# Nanobody variants against a bacterial DUF4258 domain-containing protein

This site on a bacterial DUF4258 domain-containing protein posed a problem of mixed chemistry. A strand bearing aromatic and aliphatic side chains lay beside a helix carrying both positive and negative charges, so a binder had to cover a greasy surface without stranding charged groups away from water or a partner.

Target sequence: MSDVPGHLRASDAKKRIRCIQKDGWVLFSRHAEDEMRKDELSLRDVENVLRGGVVREPEWENGSWRYHVETSKIRVVIAFRDENTLVVVTAMRRNR

Starting nanobody (VHH) sequence: QVQLVESGGGLVQPGGSLRLSCAASGFTFGDEYMTWVRQAPGKGPEWIAVIQRSGIILRTDSTKGRFTISRDNAKNTLYLQMTSLKPEDTALYYCAKLNIETAELEYRGPGTQVTVSS

All structures and effects on binding described here were computed by a predictive model, and none was measured at the bench. Numbering runs sequentially along each chain and follows no antibody scheme. Each variant was made from, and compared with, the best nanobody up to that point, called the parent sequence.

1. A103P replaced a CDR3 alanine that rested against target R81. The variant was a poorer predicted binder and was set aside. The model could not place it reliably, so there were no new contacts to read. Proline restricts the backbone and lacks an amide hydrogen, which may have disturbed the loop.

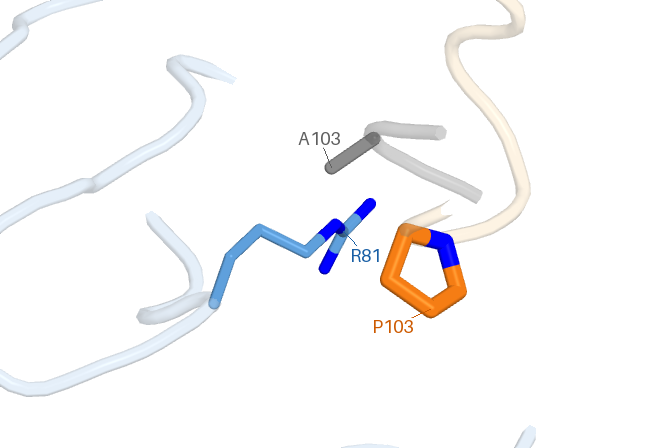
A103P near target R81, with the variant laid onto the parent's pose, the old side chain in gray, the new one in orange and the target residue in blue. Dashes in these pictures mark polar contacts in a single prediction; only those that persist from model to model count as bonds in the text.

2. G55F put an aromatic ring on a CDR2 glycine that had no consistent contact with the target. This edit was predicted to boost binding greatly, and the variant became the parent sequence. The ring lay against target F28, E33, M36 and L43, while binder I57 gained contact with target W25 and F28. Covering this largely nonpolar patch probably outweighed the losses, which included a hydrogen bond from binder S54 to target E33.

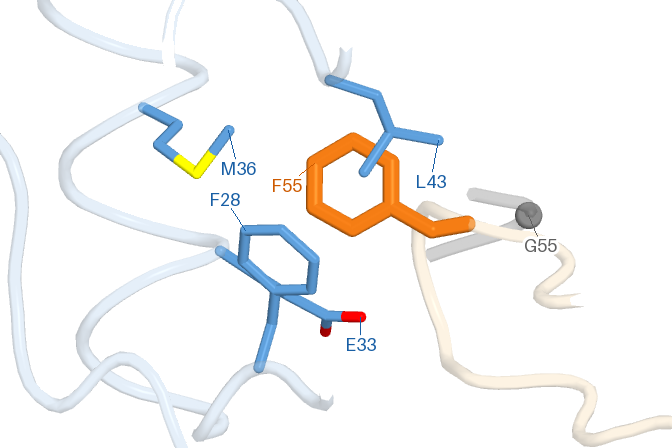
G55F with target F28, E33, M36 and L43.

3. V50F enlarged a CDR2 valine that sat against target W25 and L27. By the model, the variant was less likely to bind, and valine stayed. Phenylalanine touched the same residues, so the contacts offered no clear explanation, though the ring may have crowded a space that valine already filled.

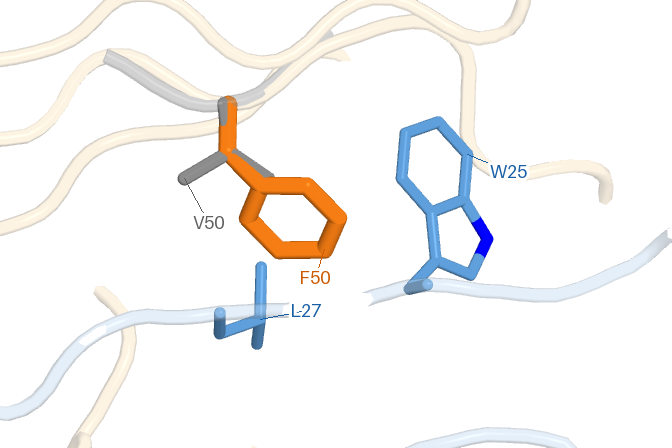
V50F beside target W25 and L27.

4. S54N changed a CDR2 serine that leaned on target E33 and hydrogen-bonded to it through the binder backbone. Predicted binding was essentially unchanged, and the edit was not kept. Asparagine preserved both interactions, as was reasonable for a modest substitution where the main chain supplied the bond.

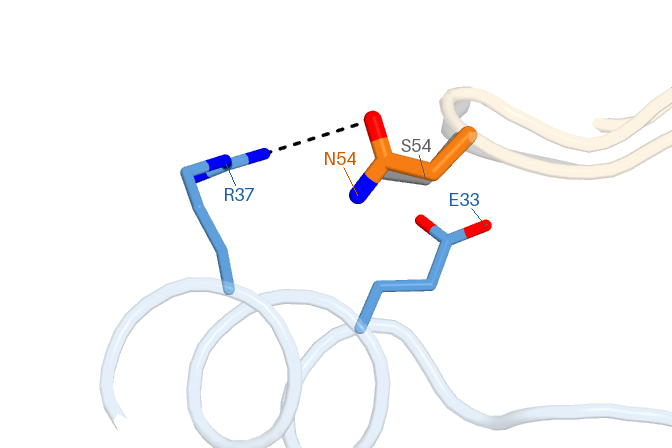
S54N with target E33 and R37.

5. I57Y replaced a CDR2 isoleucine lying across target W25, L27 and F28. The result was a poorer predicted binder, so the parent sequence stood. Tyrosine gave up that packing and only grazed target L43, and binder R53 no longer lay against target R30. A ring tipped with a polar hydroxyl may have been hard to seat on this nonpolar surface.

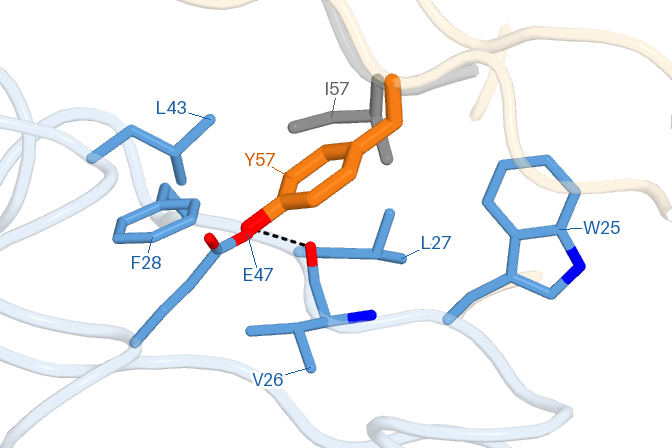
I57Y with target W25, L27, F28, L43 and their neighbours.

6. L58E put a carboxylate in place of a CDR2 leucine that only brushed target W25. The model made this variant more likely to bind, and it became the parent sequence. Glutamate was just as marginal a contact, but neighbouring binder R59 now met target D23 and G24. The benefit may have been indirect, with a side chain better suited to water letting the adjacent chain settle differently.

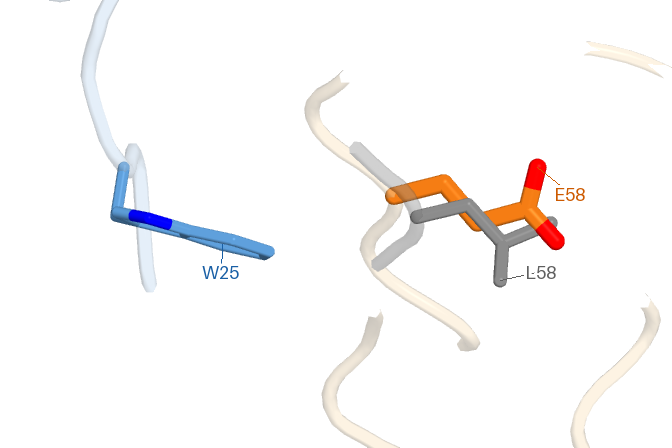
L58E near target W25.

7. Y33E, F55H, L98Y and I100R were made together. Binder Y33 in CDR1 had hydrogen-bonded to target E33 and the backbone of target F28 and R30, and binder F55 had covered the patch around target M36. In CDR3, L98 had skimmed target L27, while I100 lay against target L27, F28 and V87. The combination was predicted to diminish binding sharply and was dropped. No dependable binding geometry emerged. Adding charge and polarity at nonpolar contacts was a plausible cause, but no single edit could be blamed.

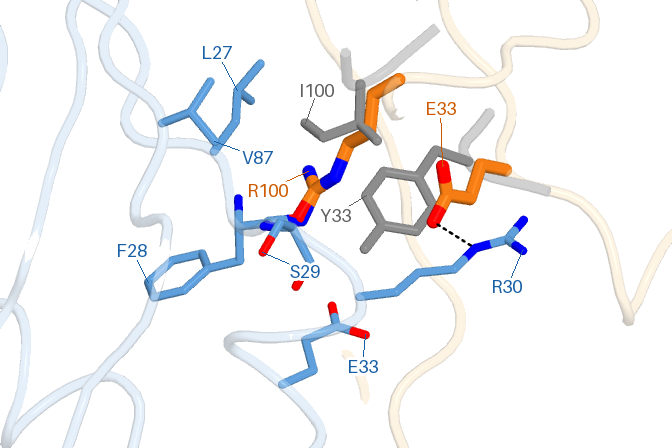
I100R and Y33E with target L27, F28, R30, E33 and V87.

8. Y33D, I57F, R59N and T102D spanned all three CDRs. Binder Y33 had made the hydrogen bonds just described, and binder I57 had covered target W25, L27, F28 and L43. Binder R59 had lain along target D23, G24 and W25, bonding to the D23 backbone, while binder T102 scarcely reached target R81. This variant was a better predicted binder, and all four edits entered the parent sequence. Binder D33 formed a salt bridge with target R30, as binder E32 lost its own, though it also sat near the like charge of target E33. Binder F57 kept the isoleucine's partners, N59 made no lasting contact, and D102 remained peripheral. Target E33 gained a hydrogen bond from binder S54 and lost one from binder Q52. The relocated salt bridge or the broader ring could have helped, but their effects were not separated.

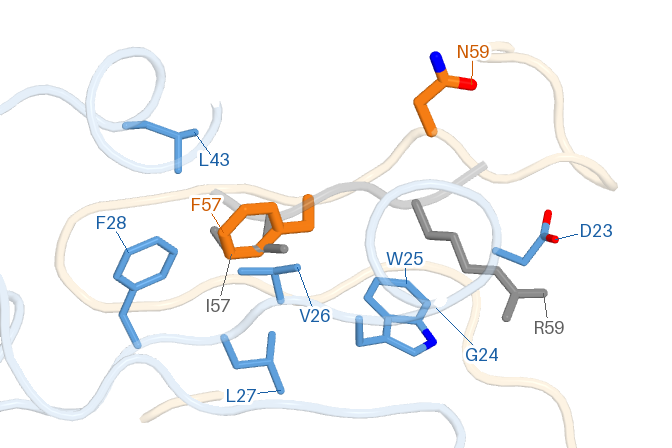
I57F and R59N with target D23 through F28 and L43.

9. A103T altered the CDR3 alanine, which now touched target R81 and T85. By the model, the variant was about as likely to bind as the parent sequence, which was retained. Threonine met only R81 of that pair, suggesting that the position had room for a small branched side chain but gained nothing from it.

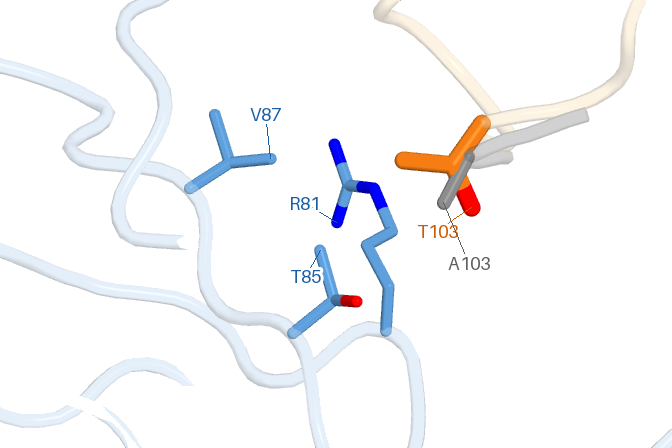
A103T with target R81, T85 and V87.

10. I100E introduced a charge where isoleucine had contacted target L27 and V87 and bonded through its backbone to target R81. The prediction hardly moved, and isoleucine stayed. Glutamate engaged target R30 instead, through a salt bridge and a hydrogen bond between backbones. Binder E104 paired with target R81, which lost its contacts with binder E101 and A103. CDR3 appeared to have traded one set of interactions for another of similar worth.

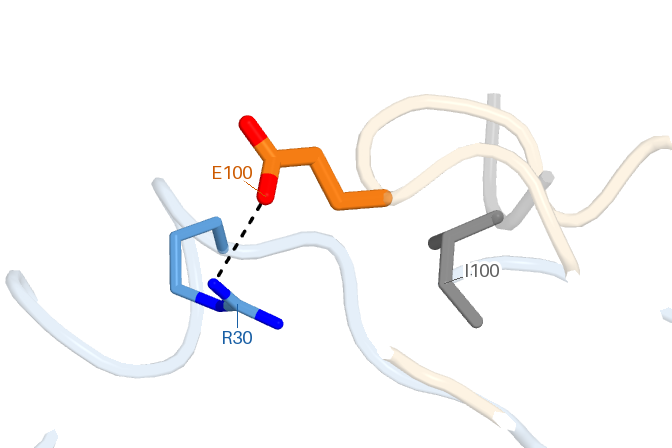
I100E and target R30, with the old binder laid onto the new pose.

11. L98I shifted the branch point of a CDR3 side chain at the fringe of target L27. The edit was neutral for predicted binding and was not carried forward. Isoleucine made the same glancing contact, although binder V50 lost its packing against that leucine. Such a peripheral position probably had little reason to prefer either isomer.

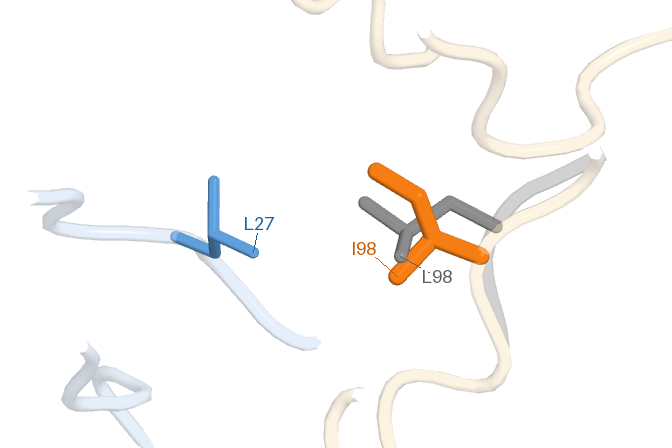
L98I near target L27.

12. R53P removed a CDR2 arginine that formed salt bridges with target E33 and D34 and lay against target R30 despite their shared charge. The edit was predicted to diminish binding and was rejected. Proline still touched target R30 and E33 but could make neither salt bridge. Losing those pairs apparently cost more than was gained by relieving the repulsion.

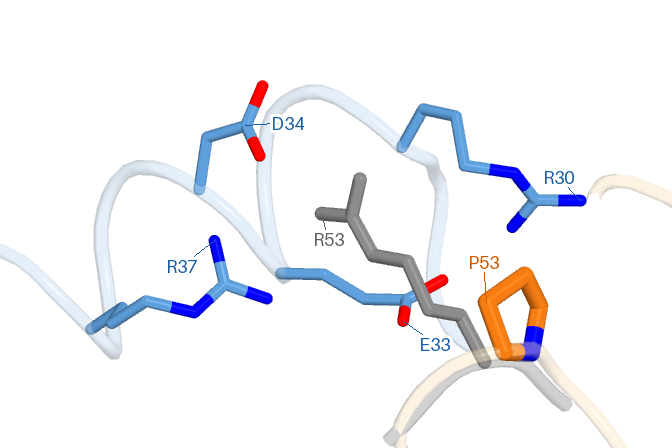
R53P with target R30, E33, D34 and R37.

13. R53A, S54R, F57V and I100V were combined. In the parent sequence, R53 paired with the acids of the target helix, S54 hydrogen-bonded to target E33, F57 spanned target W25, L27, F28 and L43, and I100 met target L27 and V87. The variant was far less likely to bind, by the model, and none of its edits was kept. Binder A53 made no salt bridges, and binder R54 approached the like charge of target R37. The valines at 57 and 100 retained only target W25 and V87, respectively. Poorer charge pairing and thinner packing probably acted together.

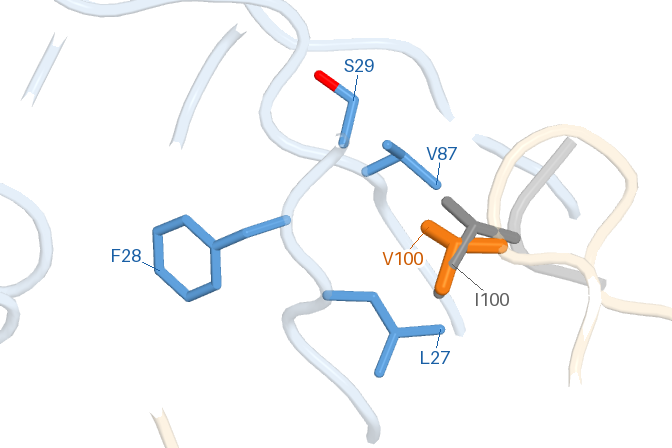
I100V, one edit of this variant, with target L27, F28, S29 and V87.

14. R53K, F55W, F57M and A103V changed the arginine bridging target E33 and D34, both phenylalanines touching target F28 and L43, and the alanine beside target R81 and T85. A much poorer predicted binder resulted, leaving the parent sequence in place. Lysine kept the charge but formed neither salt bridge, and neither tryptophan nor methionine reached target L43. Valine held the alanine's contacts. Side-chain shape thus seemed to matter beyond chemical class, although the loss could not be assigned to one edit.

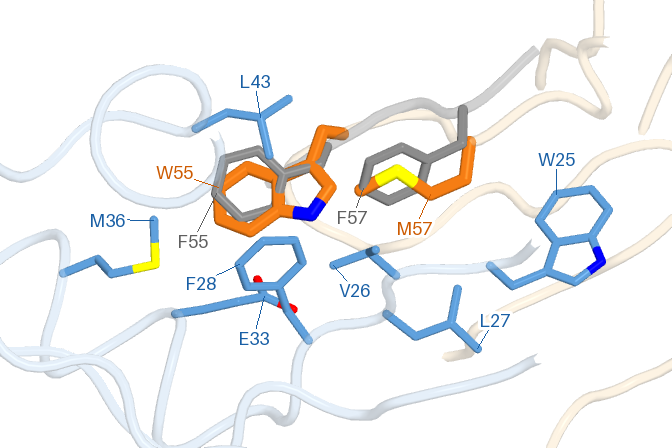
F57M and F55W with target W25, L27, F28, E33, M36 and L43.

15. I100V, now on its own, trimmed the CDR3 isoleucine that met target L27 and V87. Predicted binding stayed about level, and the parent sequence was kept. Valine held on to target V87 alone, and binder F57 also lost contact with target L27. This tolerance suggested that the CDR2 edits accounted for most of the loss in variant 13.

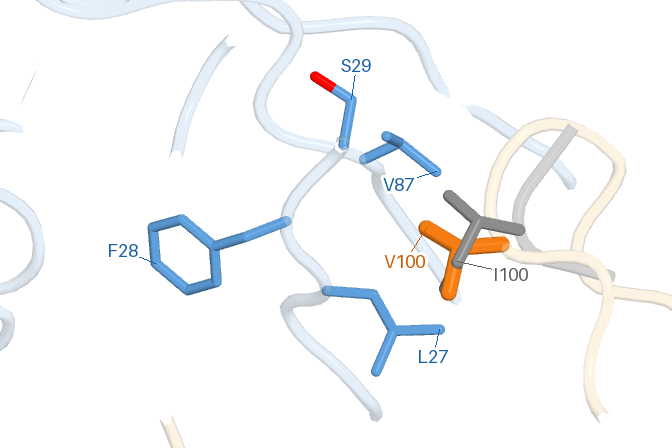
I100V with target L27, F28, S29 and V87.

16. D31W, D33Y, R53W and F57I introduced two tryptophans and restored two starting residues. Binder D31 had bonded to target R30 through its backbone, and binder D33 had formed a salt bridge with the same arginine. Binder R53 had paired with the helix acids, and F57 had covered the target's nonpolar strand. Together the edits were predicted to diminish binding severely, and they were discarded. The model found no trustworthy placement for this variant. Replacing charged residues with bulky rings may have spoiled the fit against the helix.

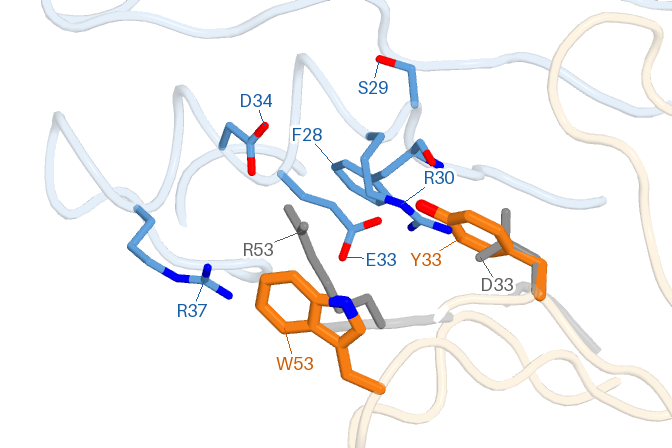
R53W and D33Y near target F28, R30, E33 and D34, with the variant laid onto the parent's pose.

17. R53N substituted a short, neutral amide for the arginine paired with target E33 and D34. The model rated the variant less likely to bind, so arginine remained. Asparagine rested only against target R30. As with proline, the salt bridges were gone, which strengthened the inference that this position needed a long, positively charged side chain.

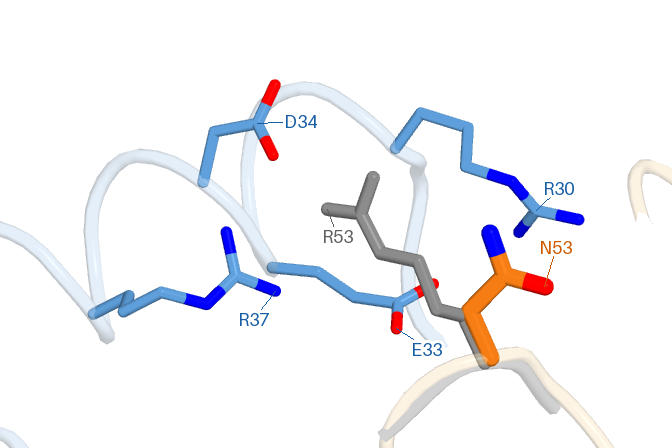
R53N with target R30, E33, D34 and R37.

18. F57Y added a hydroxyl to the ring lying over target W25, L27, F28 and L43. This gave a poorer predicted binder, and phenylalanine was retained. Tyrosine touched target W25, V26 and F28 but lost L27 and L43, and the backbone bond from binder I100 to target R81 also disappeared. Read alongside variant 5, the result pointed to the hydroxyl's polarity or extra length as the difficulty.

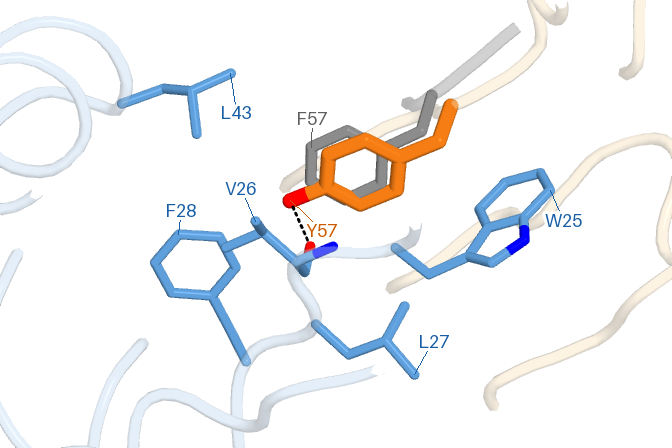
F57Y with target W25, V26, L27, F28 and L43.

19. S54Y replaced the serine that bonded to target E33 through both side chain and backbone. The edit was predicted to diminish binding and was not adopted. Tyrosine kept the backbone bond and reached target R37, but the side-chain bond was lost, as was the packing of binder R53 against target E33. Since asparagine had been tolerated in an earlier parent sequence, the ring's bulk was a likely cause.

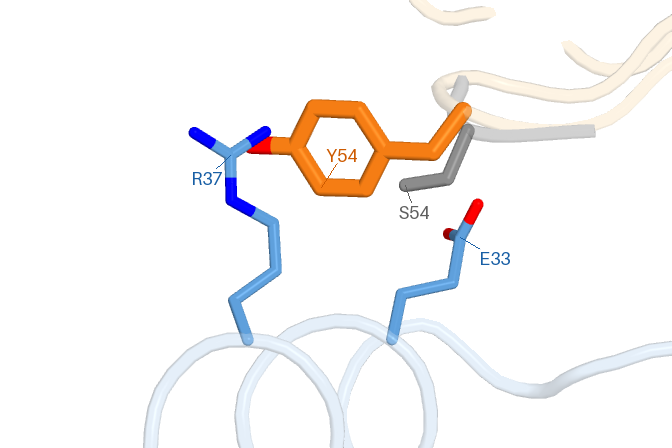
S54Y with target E33 and R37.

The best design overall was variant 8, a far better predicted binder than the start, with a confidently modelled interface. It carried Y33D, G55F, I57F, L58E, R59N and T102D.

Its sequence: QVQLVESGGGLVQPGGSLRLSCAASGFTFGDEDMTWVRQAPGKGPEWIAVIQRSFIFENTDSTKGRFTISRDNAKNTLYLQMTSLKPEDTALYYCAKLNIEDAELEYRGPGTQVTVSS

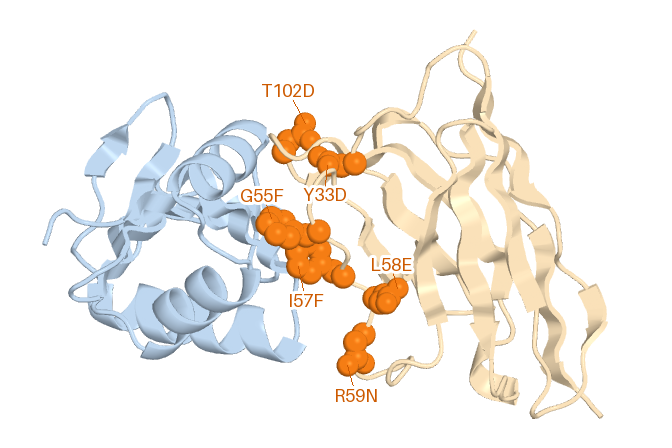
The whole final complex, with the target in pale blue, the binder in pale orange and the side chains that differ from the start as orange spheres.

The predictions favored a binder whose CDR2 served both the nonpolar and the charged parts of the site. Phenylalanine at binder position 55, against target F28, M36 and L43, gave the clearest gain from a single edit. Position 57 suited a sizeable nonpolar side chain spanning target W25, L27, F28 and L43, with the compact binder V50 nearby. Facing the helix, the model preferred arginine at 53 to pair with target E33 and D34, and a small polar residue at 54. Binder D33 supplied a salt bridge to target R30, though its own contribution was never isolated, and glutamate was preferred to leucine at the peripheral position 58.

CDR3 was more permissive, accepting isoleucine at 98, valine or glutamate at 100 and threonine at 103 with little predicted change. The choices to avoid, by the model, were proline at 103, phenylalanine at 50, tyrosine at 54 or 57, and replacements for binder R53 that gave up its salt bridges.